Designing a minibinder against a bacterial heme-binding protein

The target is a heme-binding protein from bacteria. The site in question is a patch of helices and loops, with a little strand at its edge, where greasy side chains mingle with polar groups.

Target sequence: MMISLDLAKQLTSIAIKQAEQQEFNICVSVVDLAGLLVHFQRMDDAPLGAIDVAVKKARTAALFQTNSAELGTMAKPGGAIYTLEATNGGLISFGGGVMIRNEQGKVIGAIGVAGATLEADEAIAQFAVQQ

The binder is a helical miniprotein of 81 residues, which starts as: SSDDDEEADAAADAAADALLQIFMKNIGKQDDVVKALYERLKADPGVSNVEVLERVIELAEERGLLPPGTYDNHFRPFFDQ

Co-folded model of the target and the binder:
């Protein structure tokens, strides 16, 4: 478990600020490599269903060492891993879950963004981890 | 039935190949020892993709690239179910 609480809070703050600028209301979660929750924030007007989705997006990315959008390219109906979503207590295999890497490029955790559009969720998550 | 078993085995093999490609792209190819194991096992026609995935992920655990228990806790349930 490599990600610190301070980094998790920083990434979450960046994501929230990005969502505010785009007038979206999101939930953001950060998990460690084991998929265990490190930090979570819910904007006041975020859809309540985004709570669970943000956590599962982050957990999916951490557990399978890939962005959830990448997993989704193979987990579509008829795809080779479509049934994977029903495992591990429920996974989310579409955009918005993004691996967090350290300066050496090693994965140290993941961030999950939910509550905007699928495209915006992914873009906000990507923006946050690139800063 | 044996037809259902063959279909399930083919589906498991395809799923393992998909997960292998993802893992190798993102983590495995950056470690020479994991990459070498992957290449050796994929070259062996007697080794299924499920077995390749298991052994590659478990080696990554041993090498500190993944938490201990990653395969058994998160991947194996998919293939055993």

At the outset, binder helix 1 lies against target Q65, T66, E70, M74 and I81. A binder loop meets target L33 and A34, and binder helix 4 covers target L63, F64 and the stretch from T83 to N88.

Every structure and outcome here is a computer prediction, not a lab measurement. A script picks the substitutions, and each mutant is built on and compared with the baseline, the best design so far.

Is the P67V mutant predicted to bind the target less well than the baseline?

Result: No, about as well. Binder P67 sits in a loop and rests against target L33 and A34, and valine reaches the same residues. Both side chains are compact and nonpolar, which probably suits this greasy spot equally. With nothing gained, proline stays.

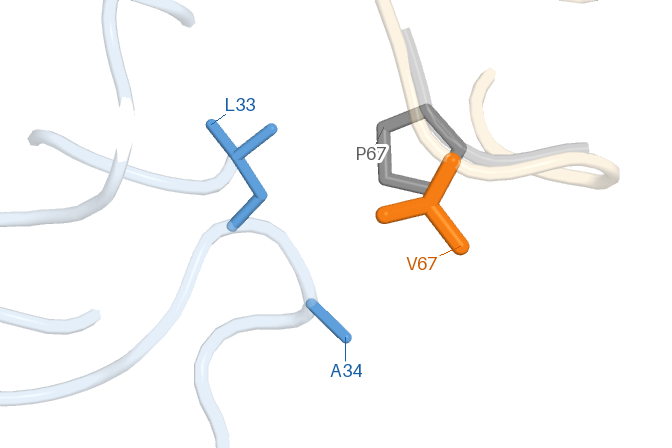
P67V beside target L33 and A34, with the old side chain in gray, the new one in orange and target residues in blue. Throughout, dashed lines are the polar contacts of just the one model drawn; the description keeps to bonds found in a majority of the models.

For predicted binding, is F78L an upgrade or a downgrade?

Result: Neither; a sideways move. In binder helix 4, F78 lays its ring against target T83, L84 and T87. Leucine is also hydrophobic and may fill a similar role, but the mutant's position on the target is too uncertain to tell. The baseline keeps phenylalanine.

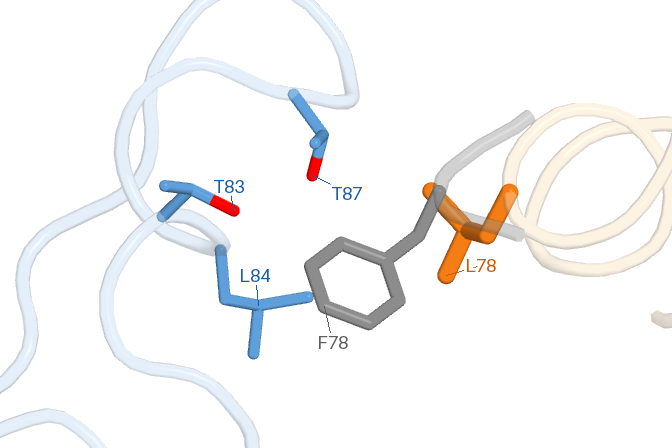
F78L with target T83, L84 and T87.

Is the L19H mutant expected to hold onto the target as well as the baseline does?

Result: No, it holds on less well. Binder L19, in helix 1, makes a hydrophobic contact with target I81. The mutant cannot be placed reliably, so its contacts are unknown, but a polar ring is plausibly a poor partner for isoleucine. Leucine stays.

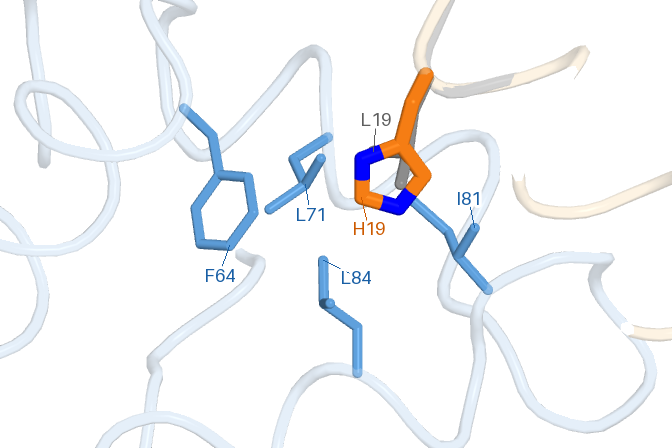
L19H, laid onto the baseline's pose, with target F64, L71, I81 and L84.

Does L19W, at the same position, lower the predicted binding?

Result: Yes, it binds less well. Again no dependable bound arrangement emerges to show what replaces leucine's contact with target I81. Tryptophan is largely hydrophobic, so polarity alone seems unlikely to explain both mutants. The spot may prefer an aliphatic side chain to a rigid ring, and L19 remains.

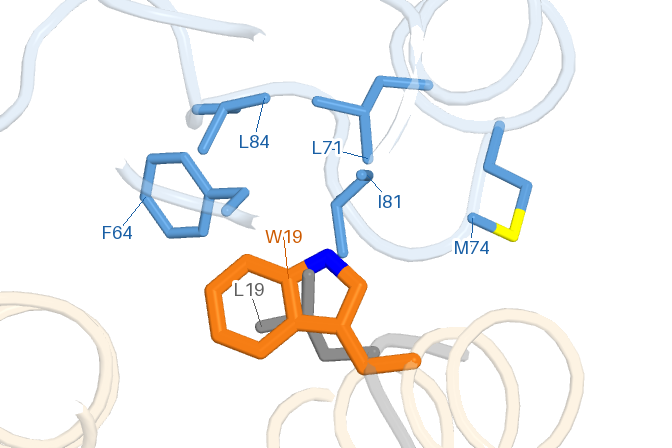
L19W among target F64, L71, M74, I81 and L84.

Is K25I an upgrade or a downgrade for modelled binding?

Result: A downgrade. K25, in binder helix 1, forms a salt bridge with target E70. Isoleucine has no charge to offer the glutamate, which is the likely cost, although where this mutant sits is unclear. Lysine is kept.

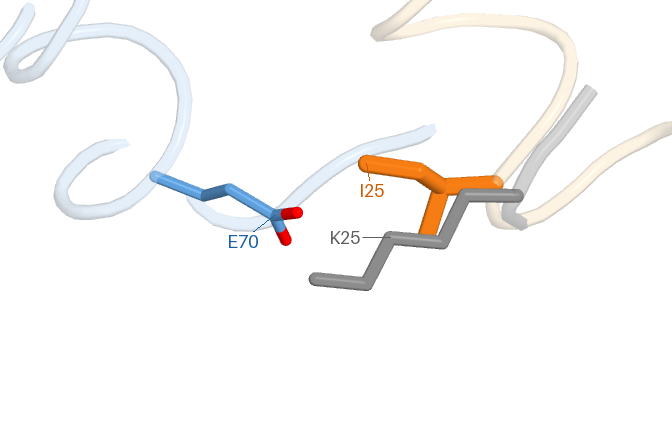
K25I with target E70.

With A15G, does the modelled binder still hold on as well as before?

Result: Yes, and even better. Binder A15, in helix 1, only grazes target A80 and I81, and so does glycine. Elsewhere, binder N26 loses its hydrogen bond to target T66, and binder I27 loses touch with target V107. These contacts do not explain the gain, and glycine usually destabilizes a helix. A15G joins the baseline.

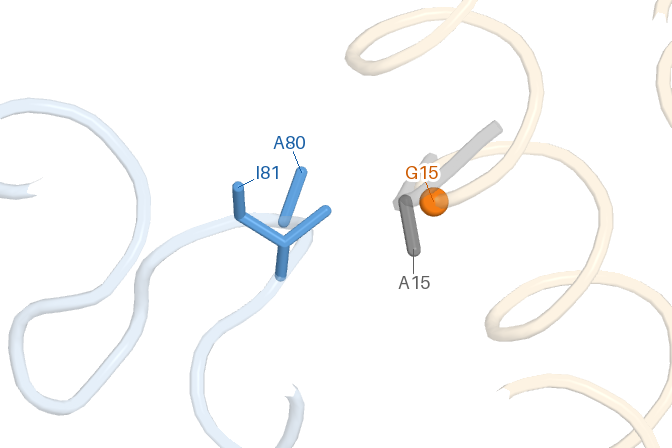
A15G near target A80 and I81.

Is the F23Q mutant computed to bind less well than this new baseline?

Result: No, it binds better. F23, in binder helix 1, only skims target Q65. Glutamine settles against that residue and hydrogen bonds to the backbone of target F64, so a polar tip seems more useful here than a loosely engaged ring. Binder N26 also gains a hydrogen bond to target R101, while binder N26 and I27 stop packing against target Q65 and binder F78 leaves target T87. F23Q is carried forward.

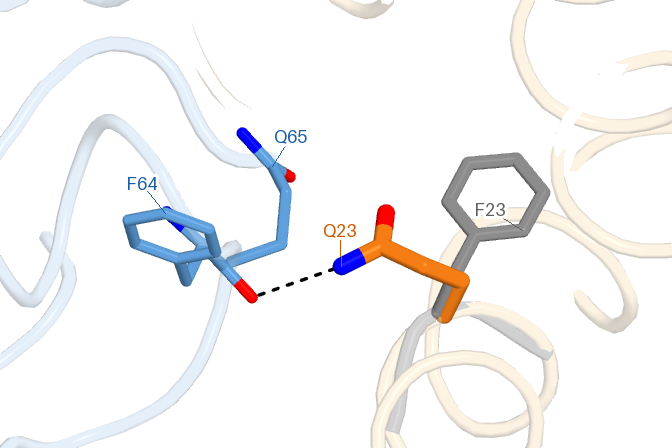
F23Q with target F64 and Q65.

For expected binding to the target, is P77I a step up or a step down?

Result: A large step down. Binder P77 lies in helix 4 against target T87, whereas the isoleucine mutant has no well-defined placement. Proline is often unwelcome in helices, but this one may set a backbone shape that presents its neighbors to the target. The baseline retains it.

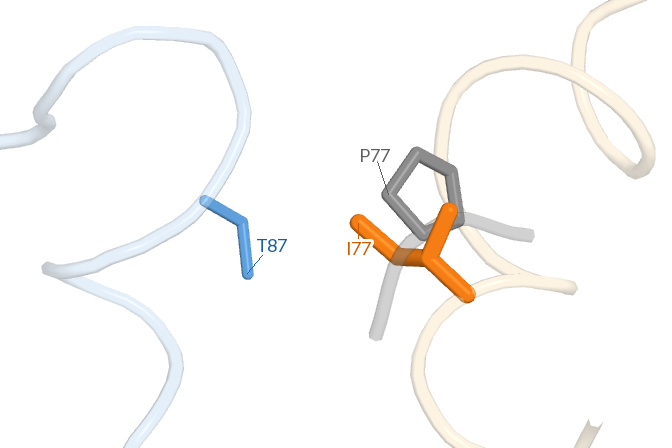
P77I next to target T87.

Does the T70H mutant keep the baseline's predicted hold on the target?

Result: Yes, and improves on it. Binder T70, in helix 4, has no consistent contact with the target. Histidine leans on target L63 and hydrogen bonds to its backbone, so the longer side chain appears to put an idle position to work.

Elsewhere, binder Q21 now meets target M74, and target Q65 gains packing from binder I27 and a hydrogen bond from binder Q30. Binder Q23 no longer rests on target Q65, and binder Q81 loses a hydrogen bond to target T83. T70H enters the baseline.

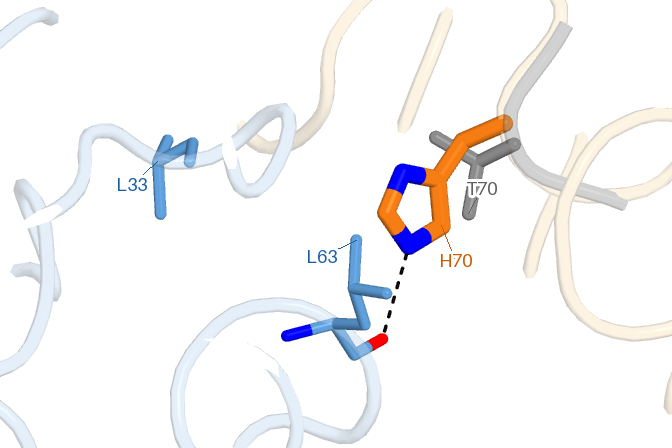
T70H with target L33 and L63.

Is I22L predicted to weaken binding?

Result: No, it binds better. Binder I22, in helix 1, touches target T66 and M74. Leucine keeps those contacts and adds target E70 and L71, while the backbone of binder L65 gains a hydrogen bond to target Q65. The two side chains are the same size but branch at different points, so shape is the likely advantage, perhaps helped by leucine's greater liking for helices. I22L is adopted.

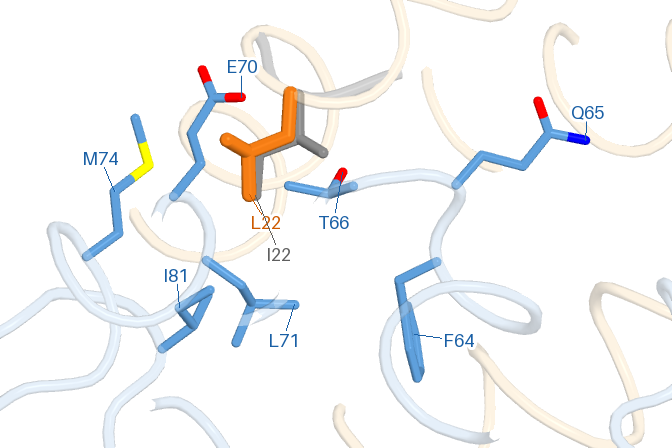
I22L with nearby target residues, including T66, E70, L71 and M74.

Is N26F an upgrade or a downgrade in computed binding?

Result: A large downgrade. N26, in binder helix 1, hydrogen bonds to target R101 and the backbone of target Q65, and lies against target M99. Phenylalanine contacts target T66, M99 and R101, but its ring cannot make those bonds. Binder I27 also parts from target Q65, and binder Q30 loses hydrogen bonds to target Q65 and the backbone of target V107. The bulky ring seems to disturb a polar network, and it is not kept.

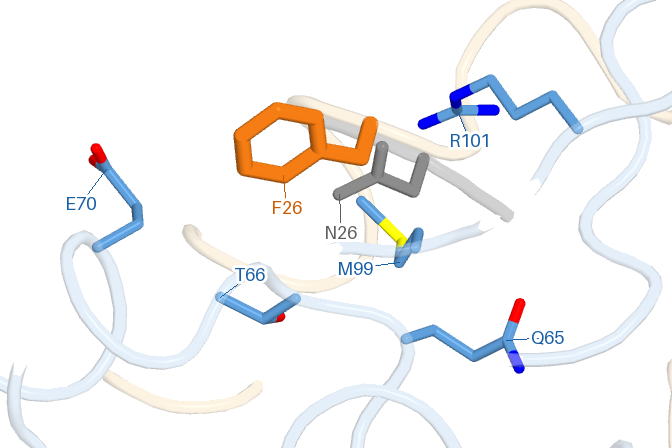
N26F with target Q65, T66, E70, M99 and R101.

Is the H74L mutant expected to hold on as well as the baseline?

Result: No, far less well. Binder H74, in helix 4, rests against target L63 and hydrogen bonds to target N88 through both backbone and side chain. The mutant's bound position is uncertain. Leucine could supply greasy surface but no side-chain hydrogen bond, which suggests that this polar link matters. Histidine stays.

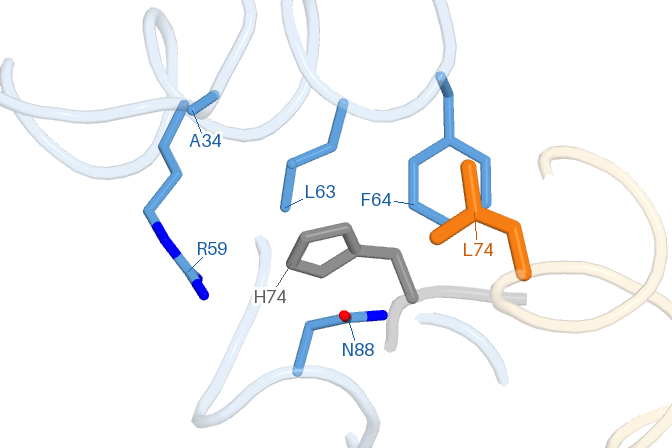
H74L with target A34, R59, L63, F64 and N88.

Does the modelled F78P mutant bind less well than the baseline?

Result: Yes, far less well. By now, F78 in binder helix 4 sits against target I81, T83 and L84, and with proline there is no trustworthy picture of the complex. Proline offers less hydrophobic surface and lacks the backbone NH that a helix uses. Since leucine is tolerated on the starting design, the trouble probably goes beyond losing an aromatic ring. F78 remains.

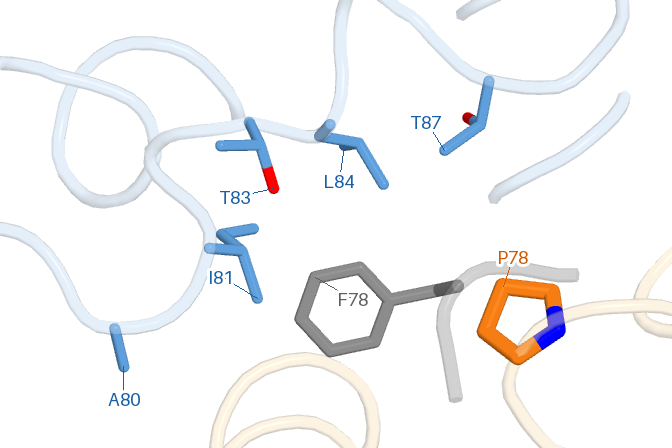
F78P with target A80, I81, T83, L84 and T87.

For predicted binding, is N26S an upgrade or a downgrade?

Result: An upgrade. This position in binder helix 1 gives up asparagine's contacts with target M99, R101 and the Q65 backbone. Serine instead nestles against target Q65 and hydrogen bonds to it, while binder L22 loses contact with target L71. Taken with the phenylalanine mutant, this suggests that a small polar side chain fits best here, even if it reaches less of the target. N26S becomes part of the baseline.

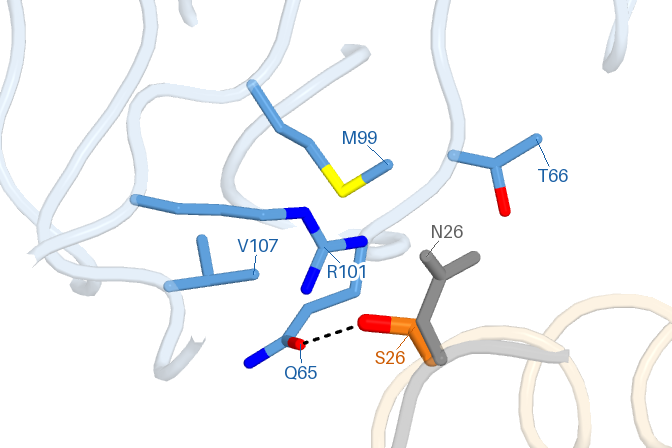
N26S with target Q65, T66, M99, R101 and V107.

With F75W, is the computed hold on the target as good as before?

Result: No, it is much weaker. F75, in binder helix 4, makes an aromatic contact with target F64. The mutant cannot be positioned with confidence, so the cause is an inference: tryptophan's larger ring system may not fit where phenylalanine does. The baseline is unchanged.

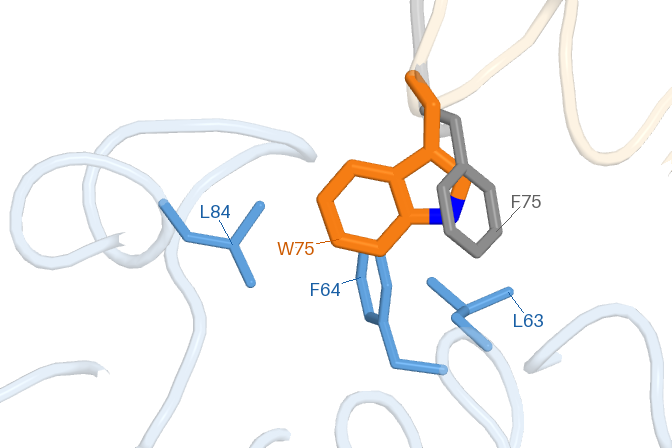
F75W, laid onto the baseline's pose, with target L63, F64 and L84.

Is the L22Y mutant predicted to bind less well than the baseline?

Result: Yes, by a wide margin. In binder helix 1, tyrosine keeps leucine's contacts with target T66, E70 and M74 and adds a hydrogen bond to target T73. Binder A18, S26 and F78 also pick up target M74, M99 and T87, respectively.

However, binder K25 loses its salt bridge to target E70, binder L19 leaves target I81, and binder S26 no longer nestles against target Q65. Making room for the ring appears to cost more than the new contacts repay. Leucine stays.

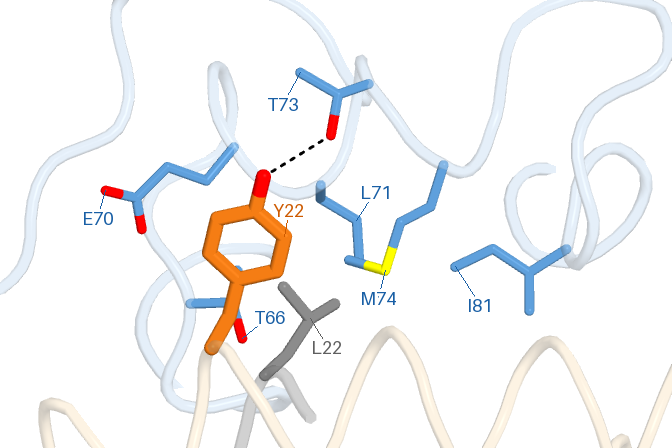
L22Y with target T66, E70, L71, T73, M74 and I81.

Is I27M an upgrade or a downgrade for expected binding?

Result: A large downgrade. I27, in binder helix 1, sits against target Q65, which methionine only brushes. Binder L22 regains target L71, while binder Q81 loses contact with target T87. A branched side chain may support this spot better than a flexible one, though such modest changes do not fully explain the size of the drop. Isoleucine is kept.

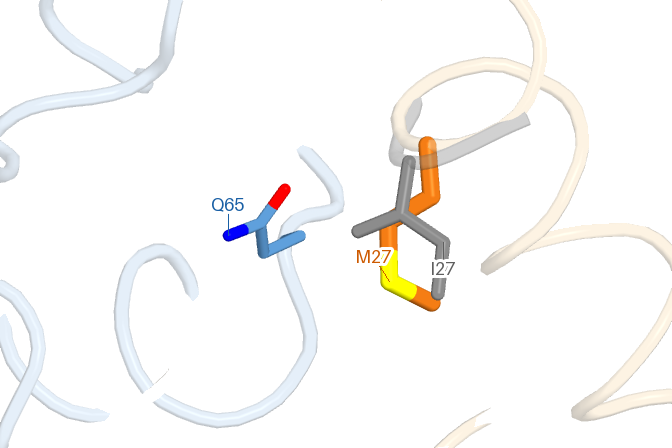
I27M beside target Q65.

The best design overall carries A15G, I22L, F23Q, N26S and T70H. It is predicted to bind far better than the starting design, and its interface is modelled with confidence.

Final sequence: SSDDDEEADAAADAGADALLQLQMKSIGKQDDVVKALYERLKADPGVSNVEVLERVIELAEERGLLPPGHYDNHFRPFFDQ

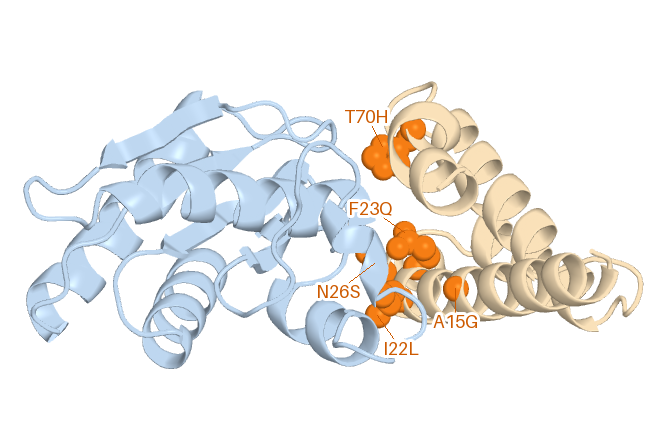
The whole final complex, with the target in pale blue, the binder in pale orange and the side chains that differ from the start as orange spheres.

So what does this target want from a binder? The predictions favor hydrophobic side chains of the right shape on helices 1 and 4: binder L19 against target I81, binder L22 against target T66, E70 and M74, and binder F75 against target F64. There seems to be more latitude at binder position 67, which takes proline or valine, and at 78, which takes phenylalanine or, less certainly, leucine.

Around that core, they favor specific polar partners. Binder K25 supplies a positive charge for target E70, and binder H74 hydrogen bonds to target N88. Binder H70 and Q23 reach the backbone of target L63 and F64, respectively. Target Q65 is a hub, met by a small polar serine at binder position 26 and a branched isoleucine at 27, with further contacts from binder Q30, L65 and L66, whose importance is untested.

The predictions disfavor rings at binder positions 19, 22 and 26, a larger ring at 75, methionine at 27, and greasy replacements for K25 or H74. They also argue against removing the proline at binder position 77 or adding one at 78. Across this site, they tend to reward a well-fitted shape or a well-placed hydrogen bond over sheer bulk.